Target, a bacterial phosphoheptose isomerase: MKIFVDIDDTICTTNGDLDYSKAKPIKRNIKHINKLFDMGHKITFWSARGSETGIDWEDITKKQFKVWGVKYHKLILGEKPVFDLLIDDRAVNVRDLNQELVSSLNKK

Starting binder, a nanobody numbered sequentially along its chain: QVQLQESGGGLVQAGGSLRLSCAASGNISSFRRSGWYRQAPGKEREFVAAIKSSGNTYYADSVKGRFTISRDNAKNTVYLQMNSLKPEDTAVYYCASGDGAYWGQGTQVTVSS

Computed backbone of the complex, before any changes:
């Protein structure tokens, strides 16, 4: 299936720092996304990095993904709207990104 | 364009309190995060505290429990309440917003022993 994944506070965190170059990986969540990739799902990272300011965070983000071992097909930055809450019938909160969810998506 | 102006710095004795203000010329509530940084002489600028547009707050370990960040959207202002101040808190304090694109000029905080 086509799966869109946020970056900040999803697979990494700056713990409040505004500088995305300071982000630290959330290894458990990266492992789950990589498993979804290995199962044949199409993984697109979709992030509001740079959406407010026009700062181009792409090179930093690609370097981080390489160092962290993140598997993905597409990376989309700077186009996602900034919002406080997303209400959607196709959304999963990152707190529910776990082994049970990943196993439930292992279908033909 | 957003312009940020800090105020409220000064000289205070250890154990004392100060409240810093950061007034914005634009709608500061439209940014995902706004925050405070500090830089002591000869040191790199370090993160102090941040507040999300949702109201969630974040603190560096060195200030947690002593400092409180808050926001008044009607006044377009972010605050840093600094309690139980220590000489190690002596620095120029900067307000920042917009992925670090917007910075104030800084306000000096000096904590004497």
């Amino acid at each position: 299936m086509k799966i869109f994944v946020d970056i900040d506070d999803t697979i990494c965190t700056t713990n409040g720092d505004l500088d995305y170059s300071k982000a630290k990986p959330i290894k458990r969540n990266i492992k789950h996304i990589n498993k979804l990739f290995d199962m044949g799902h199409k993984i697109t990272f979709w992030s509001a990095r740079g959406s407010e300011t026009g700062i181009d965070w792409e090179d930093i983000t690609k370097k981080q993904f390489k160092v962290w071992g993140v598997k993905y097909h597409k990376l989309i930055l700077g186009e996602k709207p900034v919002f406080d809450l997303l209400i959607d019938d196709r959304a999963v909160n990152v707190r529910d990104l776990n082994q049970e969810l990943v196993s439930s998506l292992n279908k033909k | 364009q957003v312009q940020l102006q800090e105020s409220g710095g000064g000289l205070v004795q250890a154990g004392g309190s100060l409240r810093l203000s950061c007034a914005a010329s634009g709608n500061i509530s439209s940014f995902r995060r706004s925050g405070w940084y500090r830089q002591a002489p000869g040191k790199e600028r370090e993160f102090v505290a941040a507040i999300k547009s949702s109201g969630n707050t974040y603190y560096a370990d060195s200030v947690k429990g002593r400092f409180t960040i808050s926001r008044d959207n009607a006044k377009n202002t972010v605050y840093l309440q600094m309690n139980s101040l220590k000489p190690e808190d002596t620095a120029v304090y900067y307000c920042a917003s917009g992925d670090g694109a917007y910075w104030g000029q800084g306000t000096q905080v000096t904590v004497s022993s």

The site is mostly loops, comprising target D9, T14 to D19, R49, G50, E52, T53, I55, W57, V82 and D84, plus helical Y20. All structures and effects described here come from computation, not measurement. Each variant is built on and compared with the template, the best design so far. Swaps always refer to the binder.

## Variant 1

Tagged with S53N in CDR2, the binder is predicted to bind the target less readily. Asparagine keeps serine's hydrogen bond to target D84, but distant binder D99 loses its hydrogen bonds to target G50 and W57. The longer side chain may shift the binder, at a cost that new contacts from its R32, R33 and Y37 do not repay.

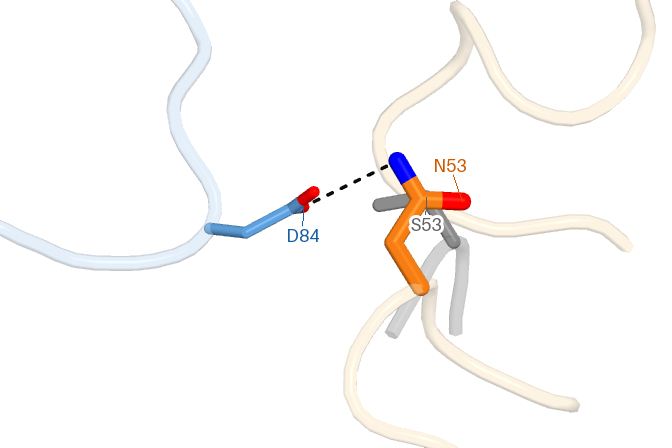
S53N beside target D84, with the old side chain gray, the new one orange and target residues blue. Each close-up shows one of several predicted models, with close polar atoms joined by dashes; the description keeps to bonds found in a majority of the models.

## Variant 2

The binder with F31G, R33F, S53M and Y58F is predicted to fall far short of the template. No reliable pose emerges. The swaps remove the ring against target E52, the arginine against target L18 and the hydroxyl bonded to target D84, and their effects cannot be separated.

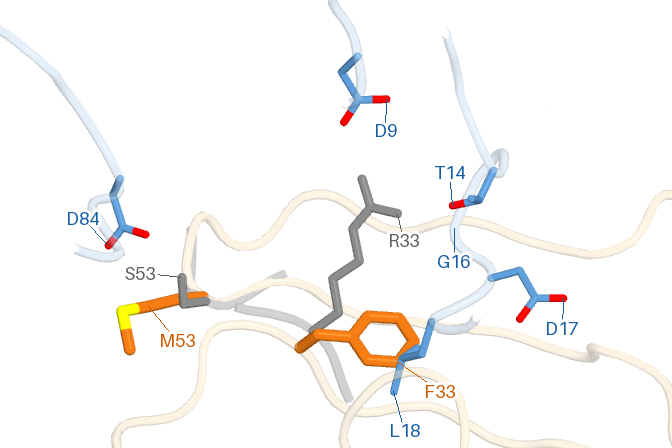
R33F and S53M laid onto the template's pose, near target G16, D17, L18 and D84.

## Variant 3

With G100Q in CDR3, affinity will probably decrease. Glycine only grazes target L18, whereas glutamine rests against L18 and D19. Neighboring binder D99, however, loses its hydrogen bond to the target G50 backbone, suggesting that the added bulk disturbs the loop.

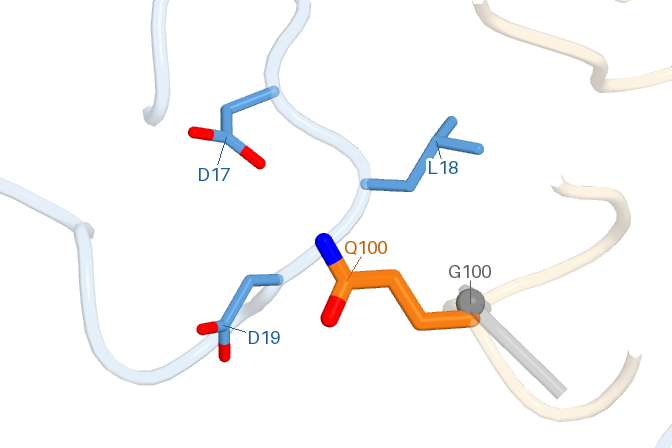
G100Q beside target D17, L18 and D19.

## Variant 4

For predicted binding, combining R33L, S54N, G100K and A101Q is highly detrimental. The complex cannot be modelled with confidence. Originally binder R33 meets target L18 and binder A101 meets target T53, while the other two positions scarcely engage. No single swap can be blamed.

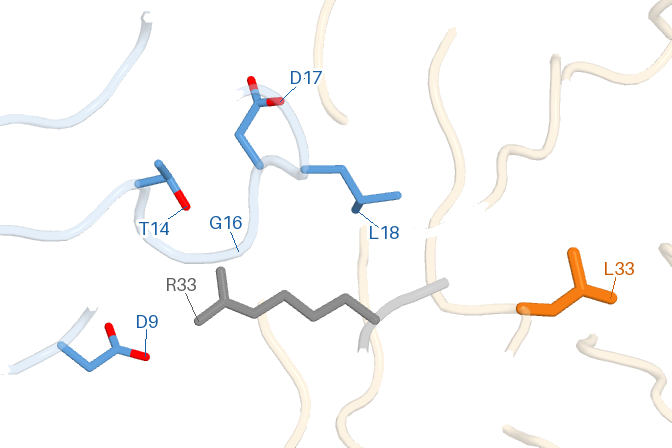
R33L laid onto the template's pose, near target G16, D17 and L18.

## Variant 5

Should the binder carry F31Y, K52Y, S53G and D99G, its affinity is expected to fall sharply. Its placement becomes uncertain. The set removes a salt bridge to target D9 and the side chains that hydrogen-bond to target D84 and W57, plausibly too many polar anchors at once.

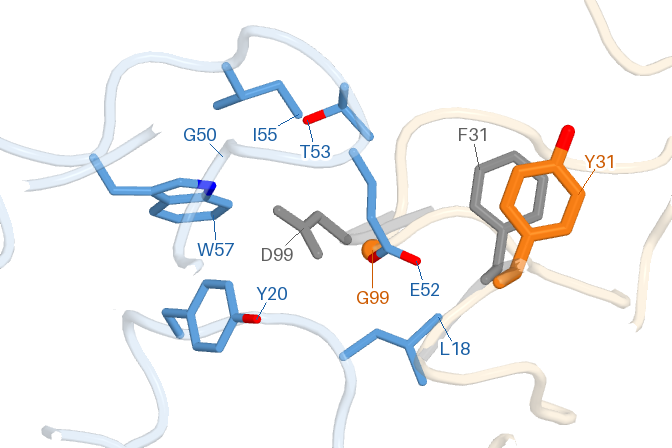
D99G and F31Y laid onto the template's pose, near target Y20, E52, T53 and W57.

## Variant 6

Tagged with R32H in CDR1, the binder is predicted to bind more readily. Arginine only brushes target E52, while the compact histidine ring lies against hydrophobic target V82. Binder R33 also gains hydrogen bonds to the backbone of target D17 and L18 and contact with target Y20, so the benefit may come from a better-seated loop. This variant becomes the template.

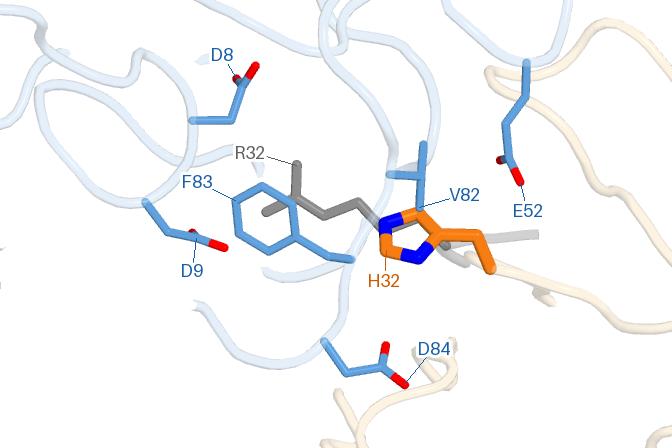
R32H among target E52, V82, F83 and D84.

## Variant 7

The binder with H32R, S34N, K52Y and N56G is predicted to underperform the template badly. Tyrosine cannot replace lysine's salt bridge to target D9, and binder R33 loses its bond to the target L18 backbone. The restored arginine still reaches target V82, so that contact alone does not explain histidine's advantage. Binder positions 34 and 56 make no lasting contact.

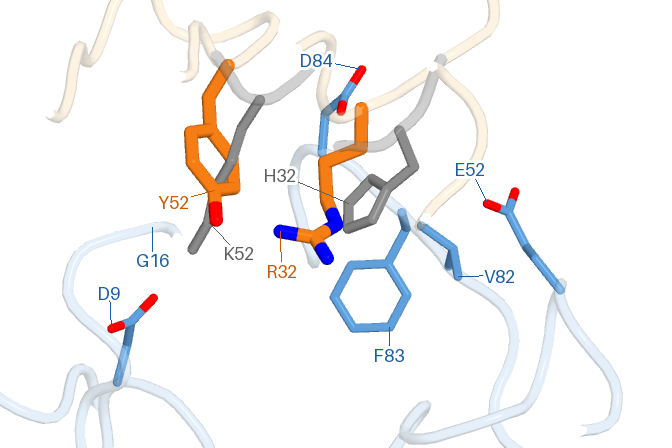
H32R and K52Y near target D9, G16, E52 and V82.

## Variant 8

With H32R, R33N, S53G and D99G, affinity will probably decrease steeply. No dependable pose remains. Besides undoing the histidine, the swaps strip out side chains that hydrogen-bond to target D17, L18, Y20, T53, W57 and D84, which likely leaves little to orient the binder.

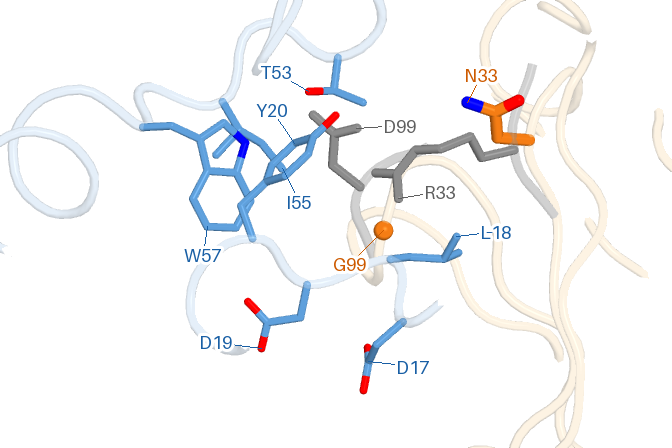
D99G and R33N laid onto the template's pose, near target D17, L18, Y20, T53 and W57.

## Variant 9

For predicted binding, R33K is roughly neutral. Lysine gives up arginine's bonds to the backbone of target D17 and L18, yet still lies against L18 and hydrogen-bonds to target Y20. A long, positively charged side chain apparently suffices beside this acidic loop. The template keeps R33.

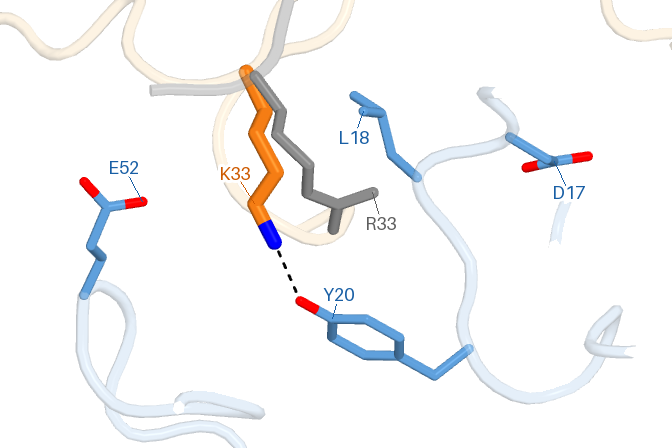
R33K beside target D17, L18 and Y20.

## Variant 10

Should the binder carry R33K, S34N, Y58W and G100A, its affinity is expected to rise. Lysine now bonds to the target G16 backbone in place of arginine's bonds along D17, L18 and Y20. Tryptophan offers a broader ring where tyrosine covered target N15 and G16, and alanine adds a methyl against target L18 and D19. Binder N34, like serine, hardly reaches the target.

Binder H32 also gains a hydrogen bond to target E52, while binder A101 eases off target T53. Closer packing may account for the gain, but no single swap can be credited. All four enter the template.

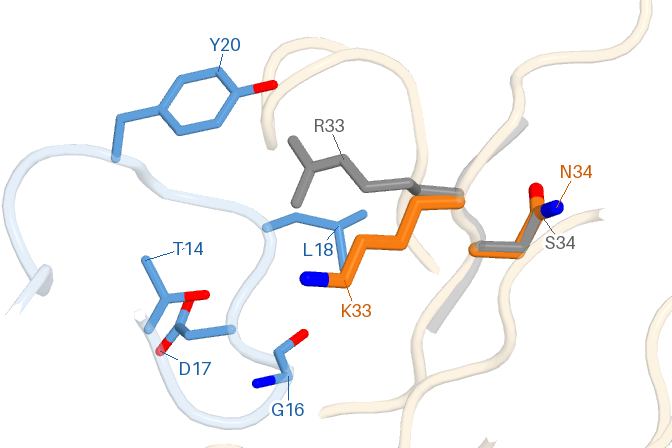
R33K and S34N near target G16, D17, L18 and Y20.

## Variant 11

Tagged with A101S in CDR3, the binder is predicted to bind about as before. Alanine skims target I55, and serine skims I55 and T53 without forming a hydrogen bond. Binder K33 loses its packing against target G16 at no evident cost. The template keeps A101.

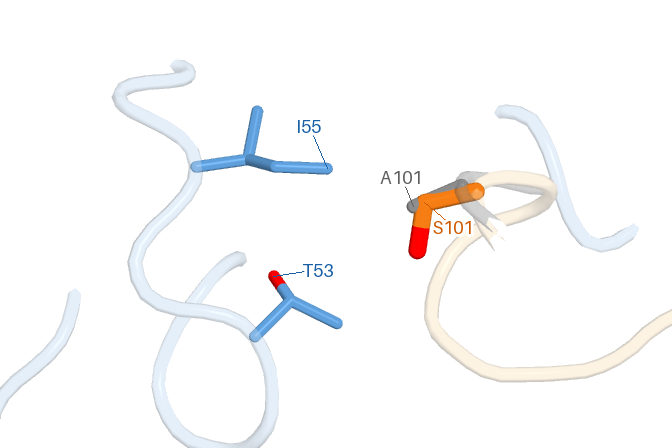
A101S beside target T53 and I55.

## Variant 12

The binder with F31Y, S53Y, S54I and A100S is predicted to trail the template by a wide margin. Binder Y31 no longer holds against target E52, and binder H32 loses its hydrogen bond there. Binder Y53 and I54 both touch target D84, but the hydrogen bond to it is gone. These losses seem to outweigh a new bond from binder S100 to the target D19 backbone.

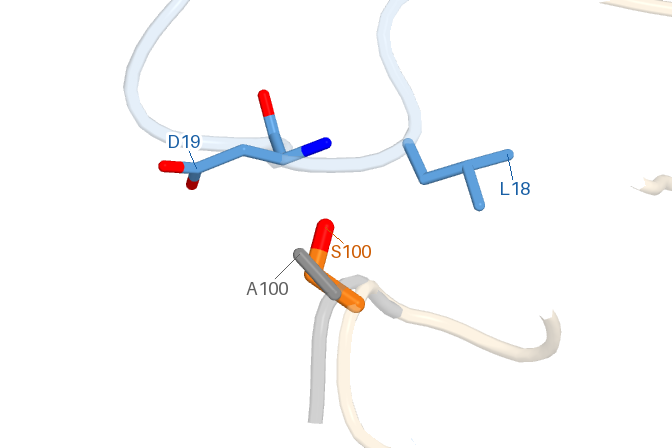
A100S beside target L18 and D19.

## Variant 13

With D99S alone in CDR3, affinity will probably drop greatly. No trustworthy pose is found. In the template, the aspartate accepts hydrogen bonds from target Y20, T53, W57 and the G50 backbone, despite the like charge of target E52 nearby. Serine, shorter and uncharged, presumably cannot hold this network together.

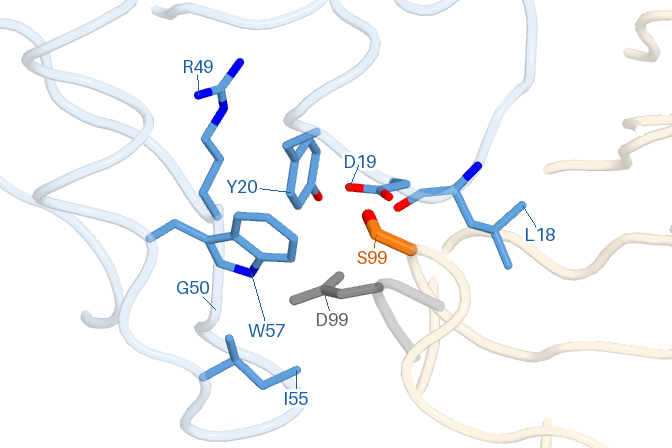
D99S laid onto the template's pose, near target Y20, R49, G50 and W57.

## Variant 14

For predicted binding, the set N34I, S53I, A100L and Y102W is detrimental. Binder W102 gains packing against target E52 and T53, L100 meets the same target residues as alanine, and I34 makes no stable contact. However, binder I53 cannot hydrogen-bond to target D84, and binder F31 and H32 lose their packing and hydrogen bonds, respectively, with target E52. Hydrophobic bulk appears a poor trade around these carboxylates.

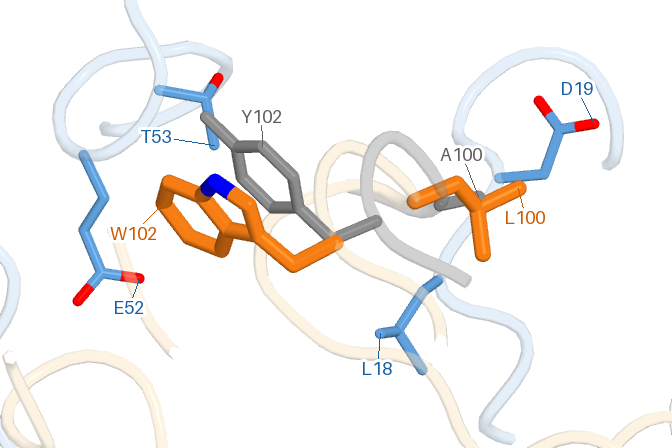
A100L and Y102W near target L18, D19, E52 and T53.

## Variant 15

Should the binder carry H32R, K33R, D99G and A100G, its affinity is expected to fall sharply. The model settles on no convincing pose. Three swaps restore starting residues that are compatible with a pose, which points to D99G and the loss of its bonds to target Y20, G50, T53 and W57 as the likeliest cause.

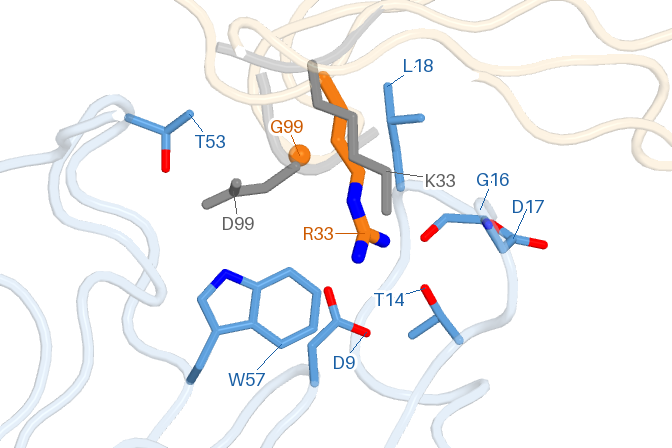
D99G and K33R laid onto the template's pose, near target G16, L18, T53 and W57.

## Variant 16

Tagged with S53L, D99N, A100R and Y102E, the binder is predicted to bind far less readily. Its position is again unresolved. Asparagine keeps aspartate's shape but turns one acceptor into a donor, which may not suit the donors of target Y20, T53 and W57. Losing the hydroxyl facing target D84 and crowding target L18 and D19 could also contribute.

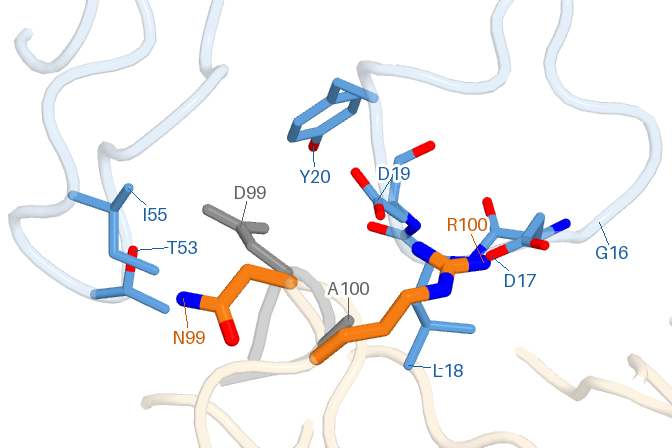
D99N and A100R laid onto the template's pose, near target L18, D19, Y20 and T53.

## Final design and target preferences

The best design is variant 10, carrying R32H, R33K, S34N, Y58W and G100A. Its interface is modelled confidently, and it is predicted to bind far better than the starting binder.

Final sequence: QVQLQESGGGLVQAGGSLRLSCAASGNISSFHKNGWYRQAPGKEREFVAAIKSSGNTWYADSVKGRFTISRDNAKNTVYLQMNSLKPEDTAVYYCASGDAAYWGQGTQVTVSS

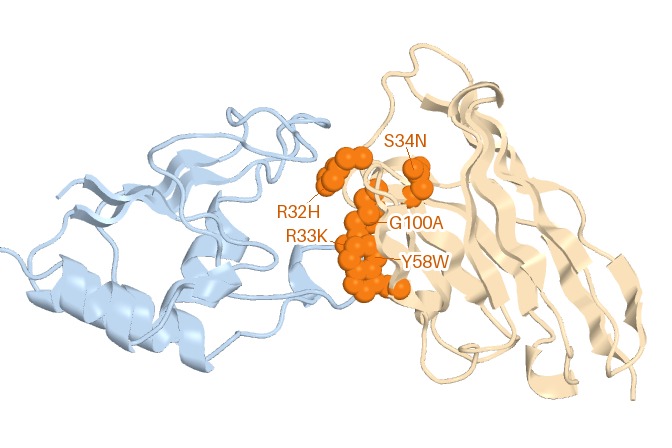
The final complex, with the target pale blue, the binder pale orange and the side chains that differ from the start as orange spheres.

Above all, the predictions favor aspartate at binder position 99, bonded to target Y20, G50, T53 and W57. Every variant replacing it lacks a reliable pose. They also favor a small hydroxyl at binder 53 for target D84, lysine at binder 52 for target D9, and binder F31 and H32 against target E52, although positions 31 and 52 change only alongside others.

Along target N15 to D19, the favored design places a long basic residue at binder 33, a broad aromatic at 58 and a small side chain at 100. Binder Y37, F47 and A50 also meet this loop but are never varied. Binder position 101 tolerates alanine or serine. The predictions argue against long side chains at binder 100, and against giving up hydrogen bonds to the target's acidic residues for hydrophobic bulk.